Minibinder mutations against a DUF4097 domain-containing protein from Arcanobacterium

Target sequence: MQTFISLRSFDIDIRLNQSLTEPRIELPADAPHVYLDIVGSTVRIDEPKPARHSGGLQPNFIGHHDEPIILTLPSEITGGEITCSAGSVSLAVPASRLKIKVGAGDIFAEKVTDSSIKSGAGTIKIGQLDGSEVKNGAGSIDIERLTTAGESSLKSGAGDIVVATIVGAQTAQKVTMKTGVGSIRAGIAQGTATYLDLKSGLGKVTSELAQTEAPSGDVHKVRIEGKAGTGAIEIVRAVNQ

Starting binder, 74 residues: SELAEKYEEEFKEIEKDLLEDLLEANGKSPYGDKESMDKQIDRLFDKIDKFTEKVLKIAEKKGESKIKQWAEAE

Structure prediction before any mutation:
């Protein structure tokens, strides 16, 4: 599915149901005139601006609408763009070549590849990530599993970056992690040789993994570049490999 | 540290300015366009990127904590 969403004040919950023949939308009772357009494998959702004569209208910013818009798709997202000015995005469908941009709100995604995920303020939590850019202005980036078929970049202005498990590949792809103010913690999967290039200005840089020579032979590999302005960087052995 | 606290405060002001801009755009102009809000969000990311690189440059000049090495697979 190609998916294009532009929201102002609603949370959106995007789900997968492969038994559907076409996308389904569930609107909360206080929804505005939300436009839905379905053409072939493309879905568009657009929240219009408030009406001109609604002079006393106060737009709902973070969490003012009690219930989300629910979009259920028949297949994975393979392209598009999701923008939400004030609201959270929950993505329970695998996605690739997707741009997510949230002004203020949280982003939750189960599986994202070859994508761009950005929040101005809020928490970003991702189950599985590959080949993607993730930015958070104010708040944490929390990734359960980072695979390295492609290169990934994680940046936070003020907040922690936590990656529970990084898994190498045949070719050492680069994972870049940067935070201005905050700490970085990354777990390395067993069987992955790792090149560490880590710097912290006002914090400790530590690794549980022993230094070794460059790997030879058929070993999975990754390159990790980490920079923290005022926080610690900690490399650990992943618990769930 | 006094430096860390100062930069955290500066970043909170940037975040506060974004939230105020989003509130104003949604509350004061029913005819303001979606592009204007998208541009404000993009400008915030530019400010965040510049702030982050500024802090990292200062930290690099002061930082002594580094690791640059291969690490074991097991």
């Amino acid at each position: 599915m190609q998916t294009f969403i532009s929201l102002r004040s609603f949370d959106i919950d995007i789900r997968l149901n492969q038994s559907l023949t076409e996308p389904r939308i569930e609107l909360p009772a206080d929804a505005p005139h939300v436009y839905l357009d379905i053409v072939g494998s493309t879905v568009r959702i657009d929240e219009p601006k408030p009406a001109r004569h609604s002079g006393g209208l106060q737009p709902n910013f973070i969490g003012h609408h009690d219930e989300p818009i629910i979009l259920t798709l028949p297949s994975e997202i393979t392209g598009g763009e999701i923008t939400c000015s004030a609201g959270s995005v929950s993505l329970a469908v695998p996605a690739s070549r997707l741009k997510i941009k949230v002004g203020a709100g949280d982003i939750f995604a189960e599986k994202v590849t070859d994508s761009s995920i950005k929040s101005g303020a809020g928490t970003i939590k991702i189950g599985q990530l590959d080949g993607s850019e993730v930015k958070n202005g104010a708040g944490s980036i929390d990734i359960e599993r980072l695979t390295t078929a492609g290169e990934s970049s994680l940046k936070s202005g003020a907040g922690d970056i936590v990656v529970a498990t990084i898994v190498g590949a045949q070719t050492a792809q680069k994972v870049t992690m940067k935070t201005g103010v905050g700490s970085i913690r990354a777990g390395i999967a067993q069987g992955t040789a790792t090149y560490l290039d880590l710097k912290s200005g006002l914090g400790k840089v530590t690794s549980e993994l022993a230094q070794t020579e460059a790997p030879s032979g058929d070993v999975h590999k990754v390159r990790i570049e980490g920079k923290a302005g005022t926080g610690a960087i900690e490399i650990v052995r992943a618990v769930n490999q | 540290s006094e430096l860390a606290e100062k930069y955290e405060e500066e970043f909170k002001e940037i975040e506060k300015d974004l939230l105020e801009d989003l509130l104003e755009a949604n509350g004061k102009s029913p005819y303001g366009d979606k592009e204007s809000m998208d541009k404000q969000i993009d400008r915030l990311f530019d400010k965040i990127d510049k702030f982050t690189e500024k802090v990292l440059k200062i930290a690099e000049k002061k930082g002594e904590s580094k690791i640059k090495q291969w690490a074991e697979a097991e």

The binder's two helices lay across the target's glycine- and alanine-rich loops, with the second helix also meeting a row of target lysines. Its C-terminal strand paired with the target strand around Thr194 to Ser200. Nothing here was made or tested; all structures and binding effects were computed. Each design was compared with the reference, the best design up to that point, initially the starting binder. Mutations always refer to the binder.

1. Glu15Gly + Asp49Glu was predicted to be neutral for binding. Gly15 in the first helix gave up contact with target Ala138, while the longer acid at 49 in the second helix moved its salt bridge from target Lys135 to Lys155. Neither was kept.

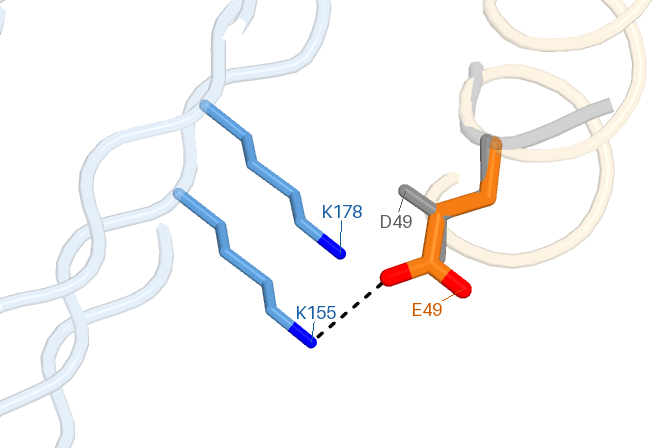
Asp49Glu near target Lys155 and Lys178, with the old binder overlaid on the new pose (old side chain gray, new orange, target blue). These views use one predicted model apiece and draw its polar contacts as dashes; the discussion ignores those that don't recur across predictions.

2. With Ala73Phe, the binder was expected to bind equally well. This strand residue traded its backbone hydrogen bond with target Gly191 for one to Arg237 and packing against Ala189 and Gln190. The exchange apparently broke even, and the reference stood.

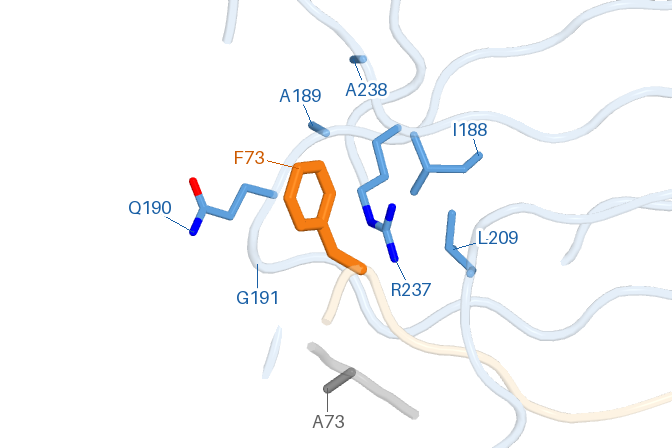
Ala73Phe near target Ala189, Gln190 and Arg237, with the old binder overlaid.

3. The Glu15Asp + Glu74Leu form was modelled on a par with the reference. The shorter Asp15 only grazed target Ala138. Terminal Leu74 retained the hydrogen bond to target Arg237, which needed only its backbone. Both were dropped.

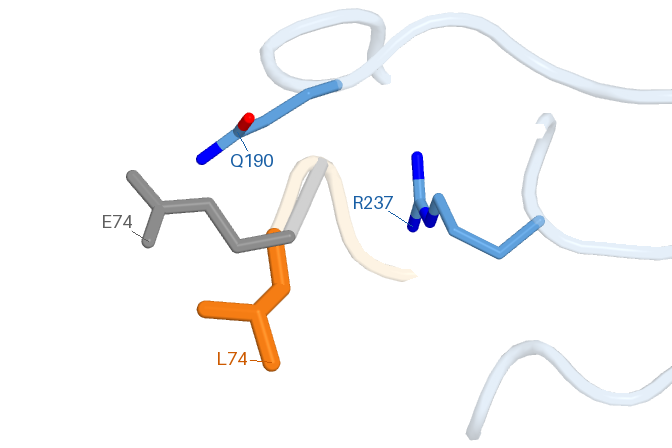
Glu74Leu beside target Gln190 and Arg237.

4. Ile41Leu + Glu72Trp was predicted to stabilize binding. Leu41 loosened the second helix's contact with target Lys101. On the strand, Trp72 kept the backbone pairing with target Ala210, but its side chain moved from Leu209 and Ala210 to Gly191, Thr192, Ala193 and Val219. A broad ring covering small residues plausibly helped, though neither mutation was tried alone. This became the reference.

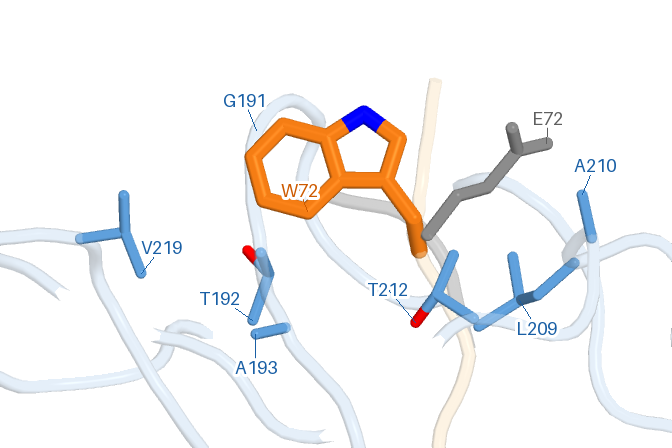
Glu72Trp among target Gly191, Thr192, Ala193 and Val219.

5. With Asn26Leu + Ala73Asn, the binder was expected to bind better. In the first helix, a marginal polar contact gave way to leucine packing on target Gly103 and Ala104. Asn73 retained the strand pairing and added hydrogen bonds to the backbone of target Ile188 and Ala189, a job suited to an amide. Both were carried forward.

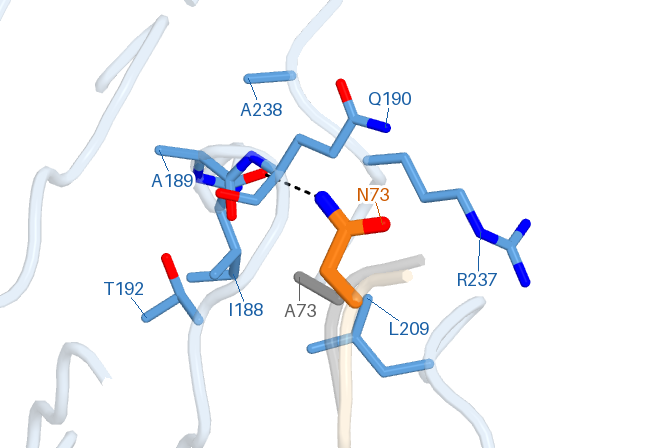
Ala73Asn beside target Ile188, Ala189 and Arg237.

6. The Leu26Ala + Phe45Ile + Leu56Val + Glu64Ser form performed worse than the reference in the prediction. Ala26 lost target Gly103 and Ala104, Ile45 left Lys101, Lys118 and Ser119 for Lys135, and Val56 lost Lys178, Lys227 and Ala228. Smaller side chains probably covered too little surface. Ser64, in the loop before the strand, also lost the backbone bond with target Gly201. None was kept.

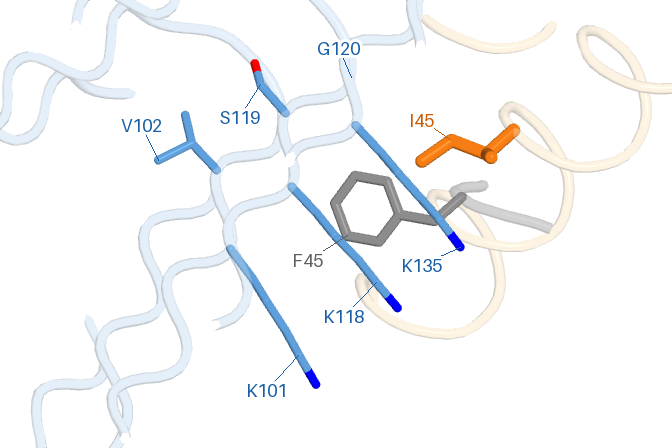
Phe45Ile near target Lys101, Lys118, Ser119 and Lys135.

7. Ile48Val + Thr52Ile + Leu56Ile + Trp70Gln was computed to stabilize binding. Along the second helix, Val48 preserved its contacts, Ile52 extended from target Lys155 to Ser156 and Gly157, and Ile56 retained only Lys227. On the strand, Gln70 gave up packing on target Ala193 and Tyr195 but hydrogen-bonded to the Thr194 backbone. Wider nonpolar contact at 52 and the new bond could each have contributed. All four entered the reference.

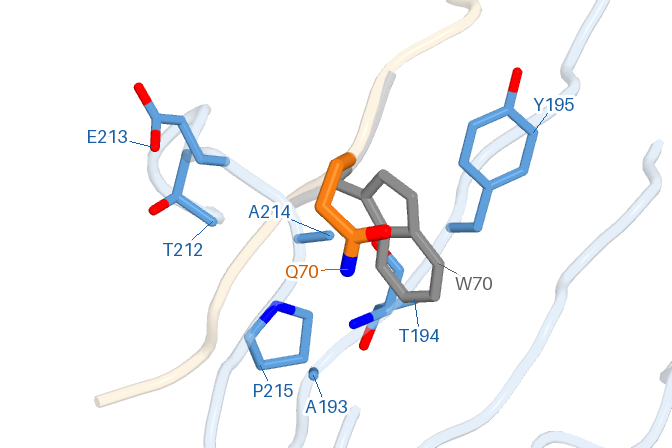
Trp70Gln beside target Thr194, Tyr195 and Thr212 to Pro215.

8. With Ala59Thr + Glu60Tyr + Ser65Lys + Asn73Phe, the binder was expected to bind worse. Thr59 and Tyr60 gained hydrogen bonds to the target backbone at Gly229 and Lys199. However, Lys65 lost the bonds to target Ser200 and Val205, and Phe73 shifted from the Ile188 to Thr192 segment to Thr194. Disturbing both ends of the strand likely outweighed the gains, and the reference stayed.

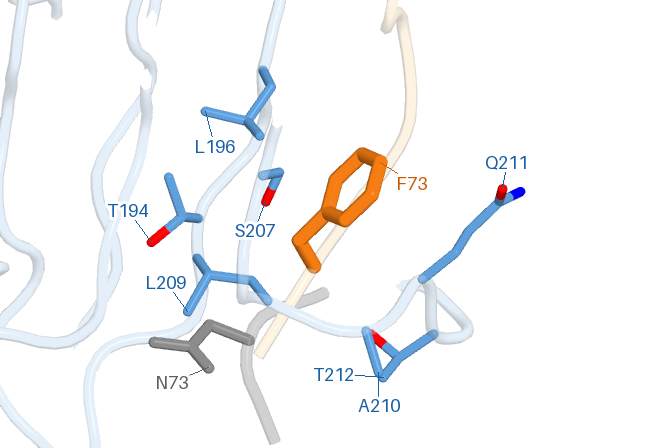
Asn73Phe near target Thr194, Leu196 and Leu209, with the old binder overlaid.

9. The Tyr31Val + Asp42Phe + Phe45Asn + Asp49Trp form was predicted to perform far worse than the reference and was discarded. It could not be placed reliably on the target, so its contacts were unknown. Previously, Tyr31 had rested on target Pro50 and Phe61, Phe45 on Lys101, Lys118 and Ser119, and the aspartates had paired with Lys101, Lys135 and Lys155. Removing both rings and both charges may have left the helices poorly anchored.

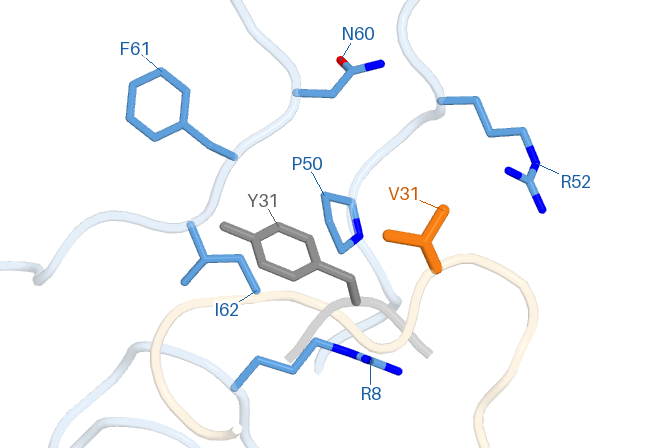
Tyr31Val near target Pro50, Phe61 and Ile62, with the variant laid onto the earlier pose.

10. Gly27Lys was predicted to be neutral for binding. Neither residue at this first-helix position made lasting contact with the target, which probably explained the tolerance. The reference was unchanged.

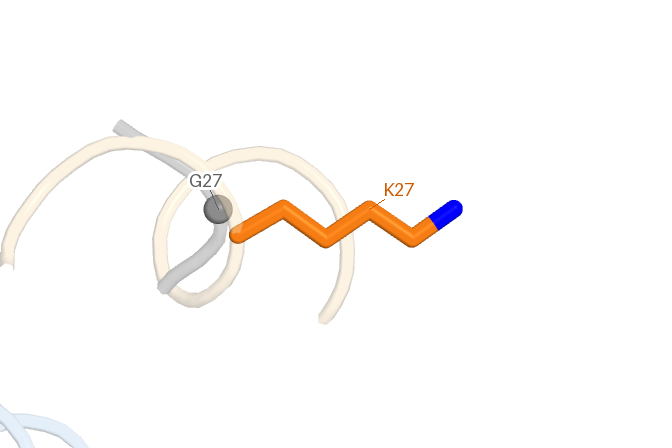
Gly27Lys, with no target residue close enough to draw.

11. With Leu22Glu + Asp38Met + Leu44Val + Lys66Arg, the binder was expected to bind worse. Glu22 lost the packing on target Gly120. Met38 escaped the like charge of target Glu81 but forfeited the Lys101 salt bridge. Val44 stayed peripheral, and Arg66 put positive charge close to target Lys199. Lost packing and poorer charge matching were plausible causes, and none was kept.

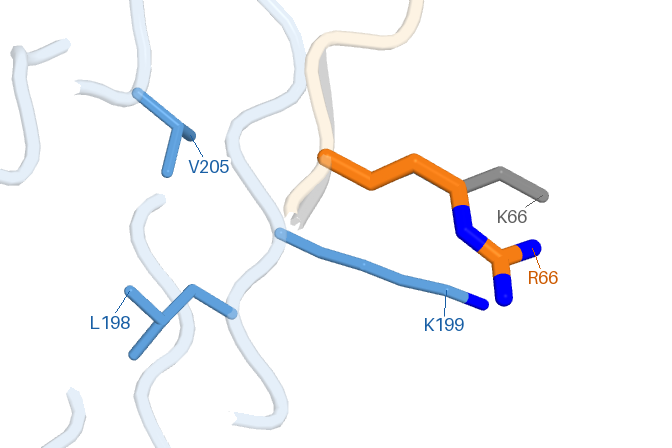
Lys66Arg beside target Leu198, Lys199 and Val205.

12. The Glu60Leu form was modelled on a par with the reference. At the end of the second helix, contact moved from target Lys199 to Gly201, suggesting that the acid was dispensable. Glu60 was retained.

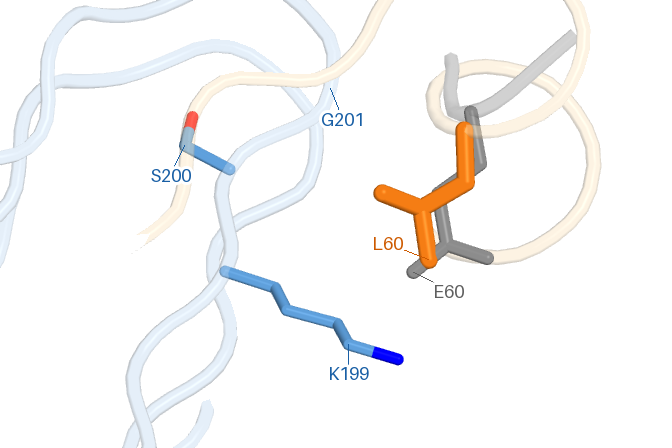
Glu60Leu beside target Lys199, Ser200 and Gly201.

13. Ala59Leu + Glu64Asp was computed to destabilize binding. Leu59 reached only the same partners as alanine, target Leu202 and Gly229. Asp64 kept the charge yet lost the salt bridge to target Lys199 and the backbone bond with Gly201, perhaps through its shorter reach or a shift caused by Leu59. Both were dropped.

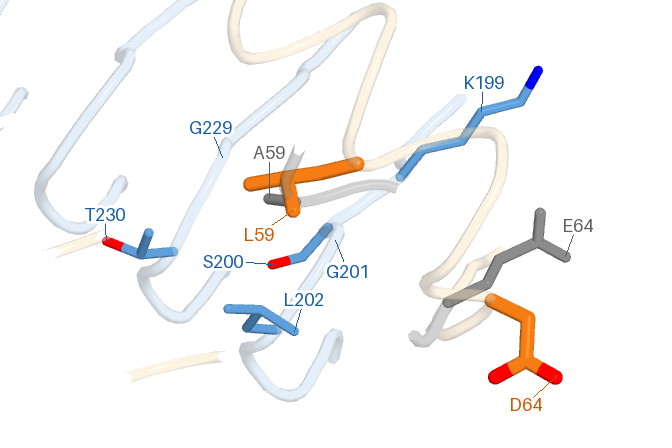
Ala59Leu + Glu64Asp near target Lys199, Gly201, Leu202 and Gly229.

14. With Leu18Ile + Gln69Glu, the binder was expected to bind worse. Ile18 lost a faint first-helix contact with target Gly137. Glu69 kept its strand pairing with target Leu196 and added a hydrogen bond to Gln211, although binder Gln70 lost its bond to target Thr194. These small shifts did not clearly explain the result. The reference stood.

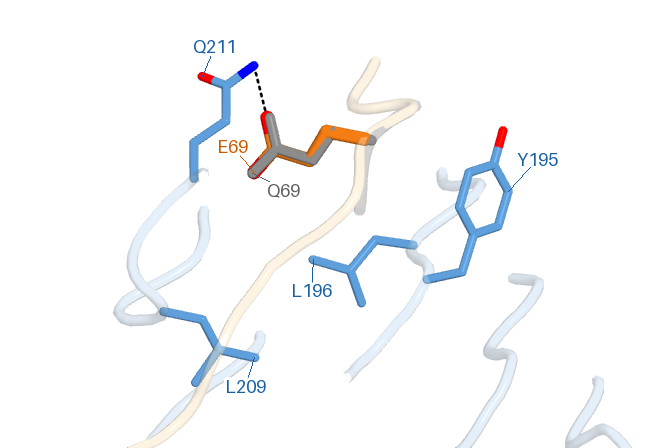
Gln69Glu beside target Leu196 and Gln211.

15. The Tyr31Pro + Trp72Pro form was predicted to perform far worse than the reference. Pro31 kept target Pro50 but lost Phe61. Pro72 lost the tryptophan's broad packing and the backbone pairing with target Ala210. Proline has no backbone NH to donate, so it probably disrupted the strand. Neither was kept.

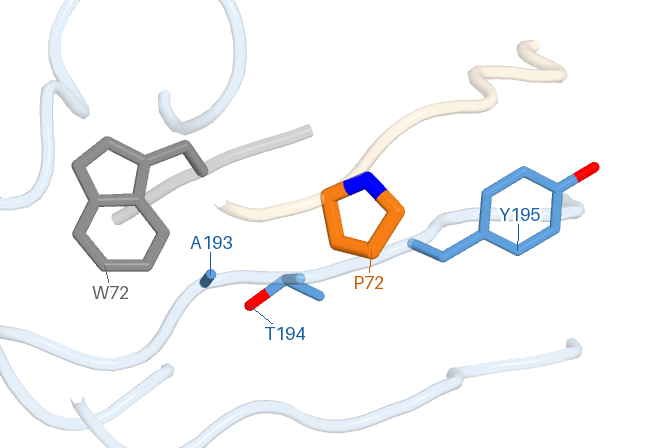
Trp72Pro near target Ala193, Thr194 and Tyr195, with the old binder overlaid.

16. Leu19Tyr was predicted to stabilize binding. Leucine had made no steady contact from the first helix, whereas tyrosine brushed target Ala138 and Ala158. Binder Leu18 also gained target Gly157, and binder Ser1 bonded to the Leu202 backbone. The helix may have seated better, but similar contacts had appeared in neutral design 10, so the cause remained uncertain. This became the reference.

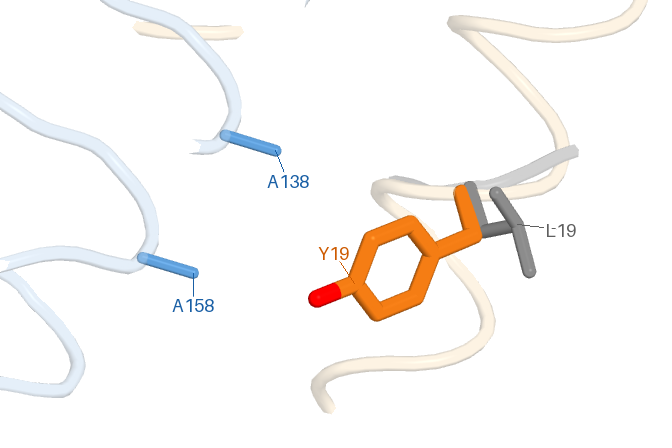
Leu19Tyr near target Ala138 and Ala158.

17. With Glu15Leu + Tyr31Met + Glu64Gly + Asn73Arg, the binder was expected to bind worse. Leu15 exchanged target Ala158 for Ala138. Met31 lost target Pro50, Phe61 and Ile62, and Gly64 lost the backbone bond with Gly201. Arg73 gave up the bond to target Ala189 and brought like charge near Arg237. Several of these could have mattered, and none was kept.

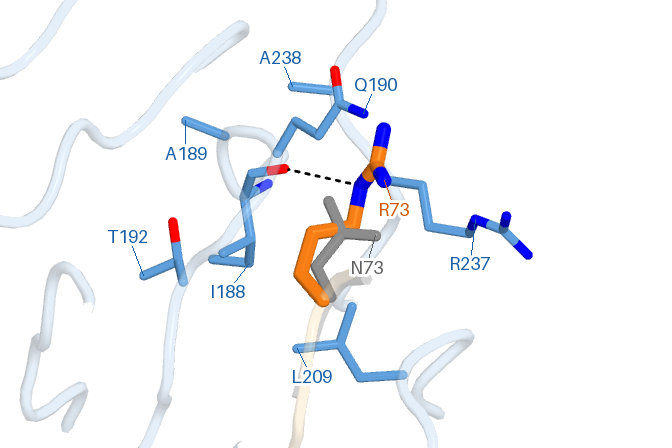
Asn73Arg beside target Ile188, Gln190 and Arg237.

Design 16 was the best overall, with a confidently modelled interface and far better predicted binding than the start. It carried Leu19Tyr + Asn26Leu + Ile41Leu + Ile48Val + Thr52Ile + Leu56Ile + Trp70Gln + Glu72Trp + Ala73Asn.

Final binder: SELAEKYEEEFKEIEKDLYEDLLEALGKSPYGDKESMDKQLDRLFDKVDKFIEKVIKIAEKKGESKIKQQAWNE

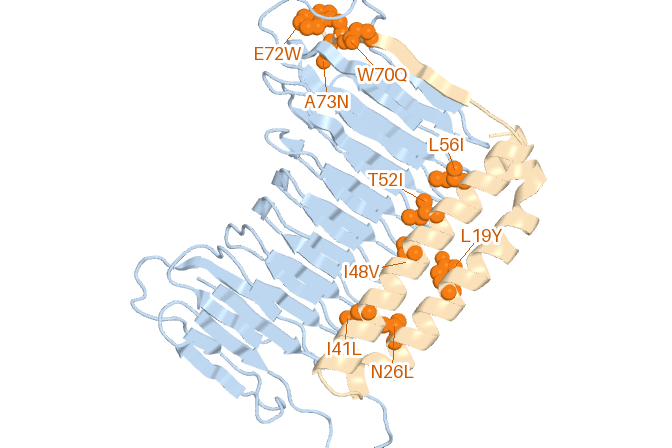
The final complex, with the target pale blue, the binder pale orange and side chains changed from the start as orange spheres.

For this target, the predictions favored an intact binder strand from 65 to 73, entered through Glu64 and paired with the target backbone. Along it they favored serine at 65, amides at 70 and 73 to bond with the target backbone, and tryptophan at 72 over target Gly191 to Ala193. On the helices, they favored nonpolar side chains at 22, 26 and 52 against small target residues, and aromatics at 19, 31 and 45. Acids at 38, 42, 49 and 53 matched target Lys101, Lys135, Lys155 and Lys178. Positions 27, 60 and 74 tolerated the substitutions tried.

The predictions disfavored proline in the strand, arginine beside target Lys199 or Arg237, replacing Tyr31 or Glu64, and stripping rings and acids from the helical face. Of the retained mutations, only Leu19Tyr was tried alone, so most of these preferences were inferences from grouped changes.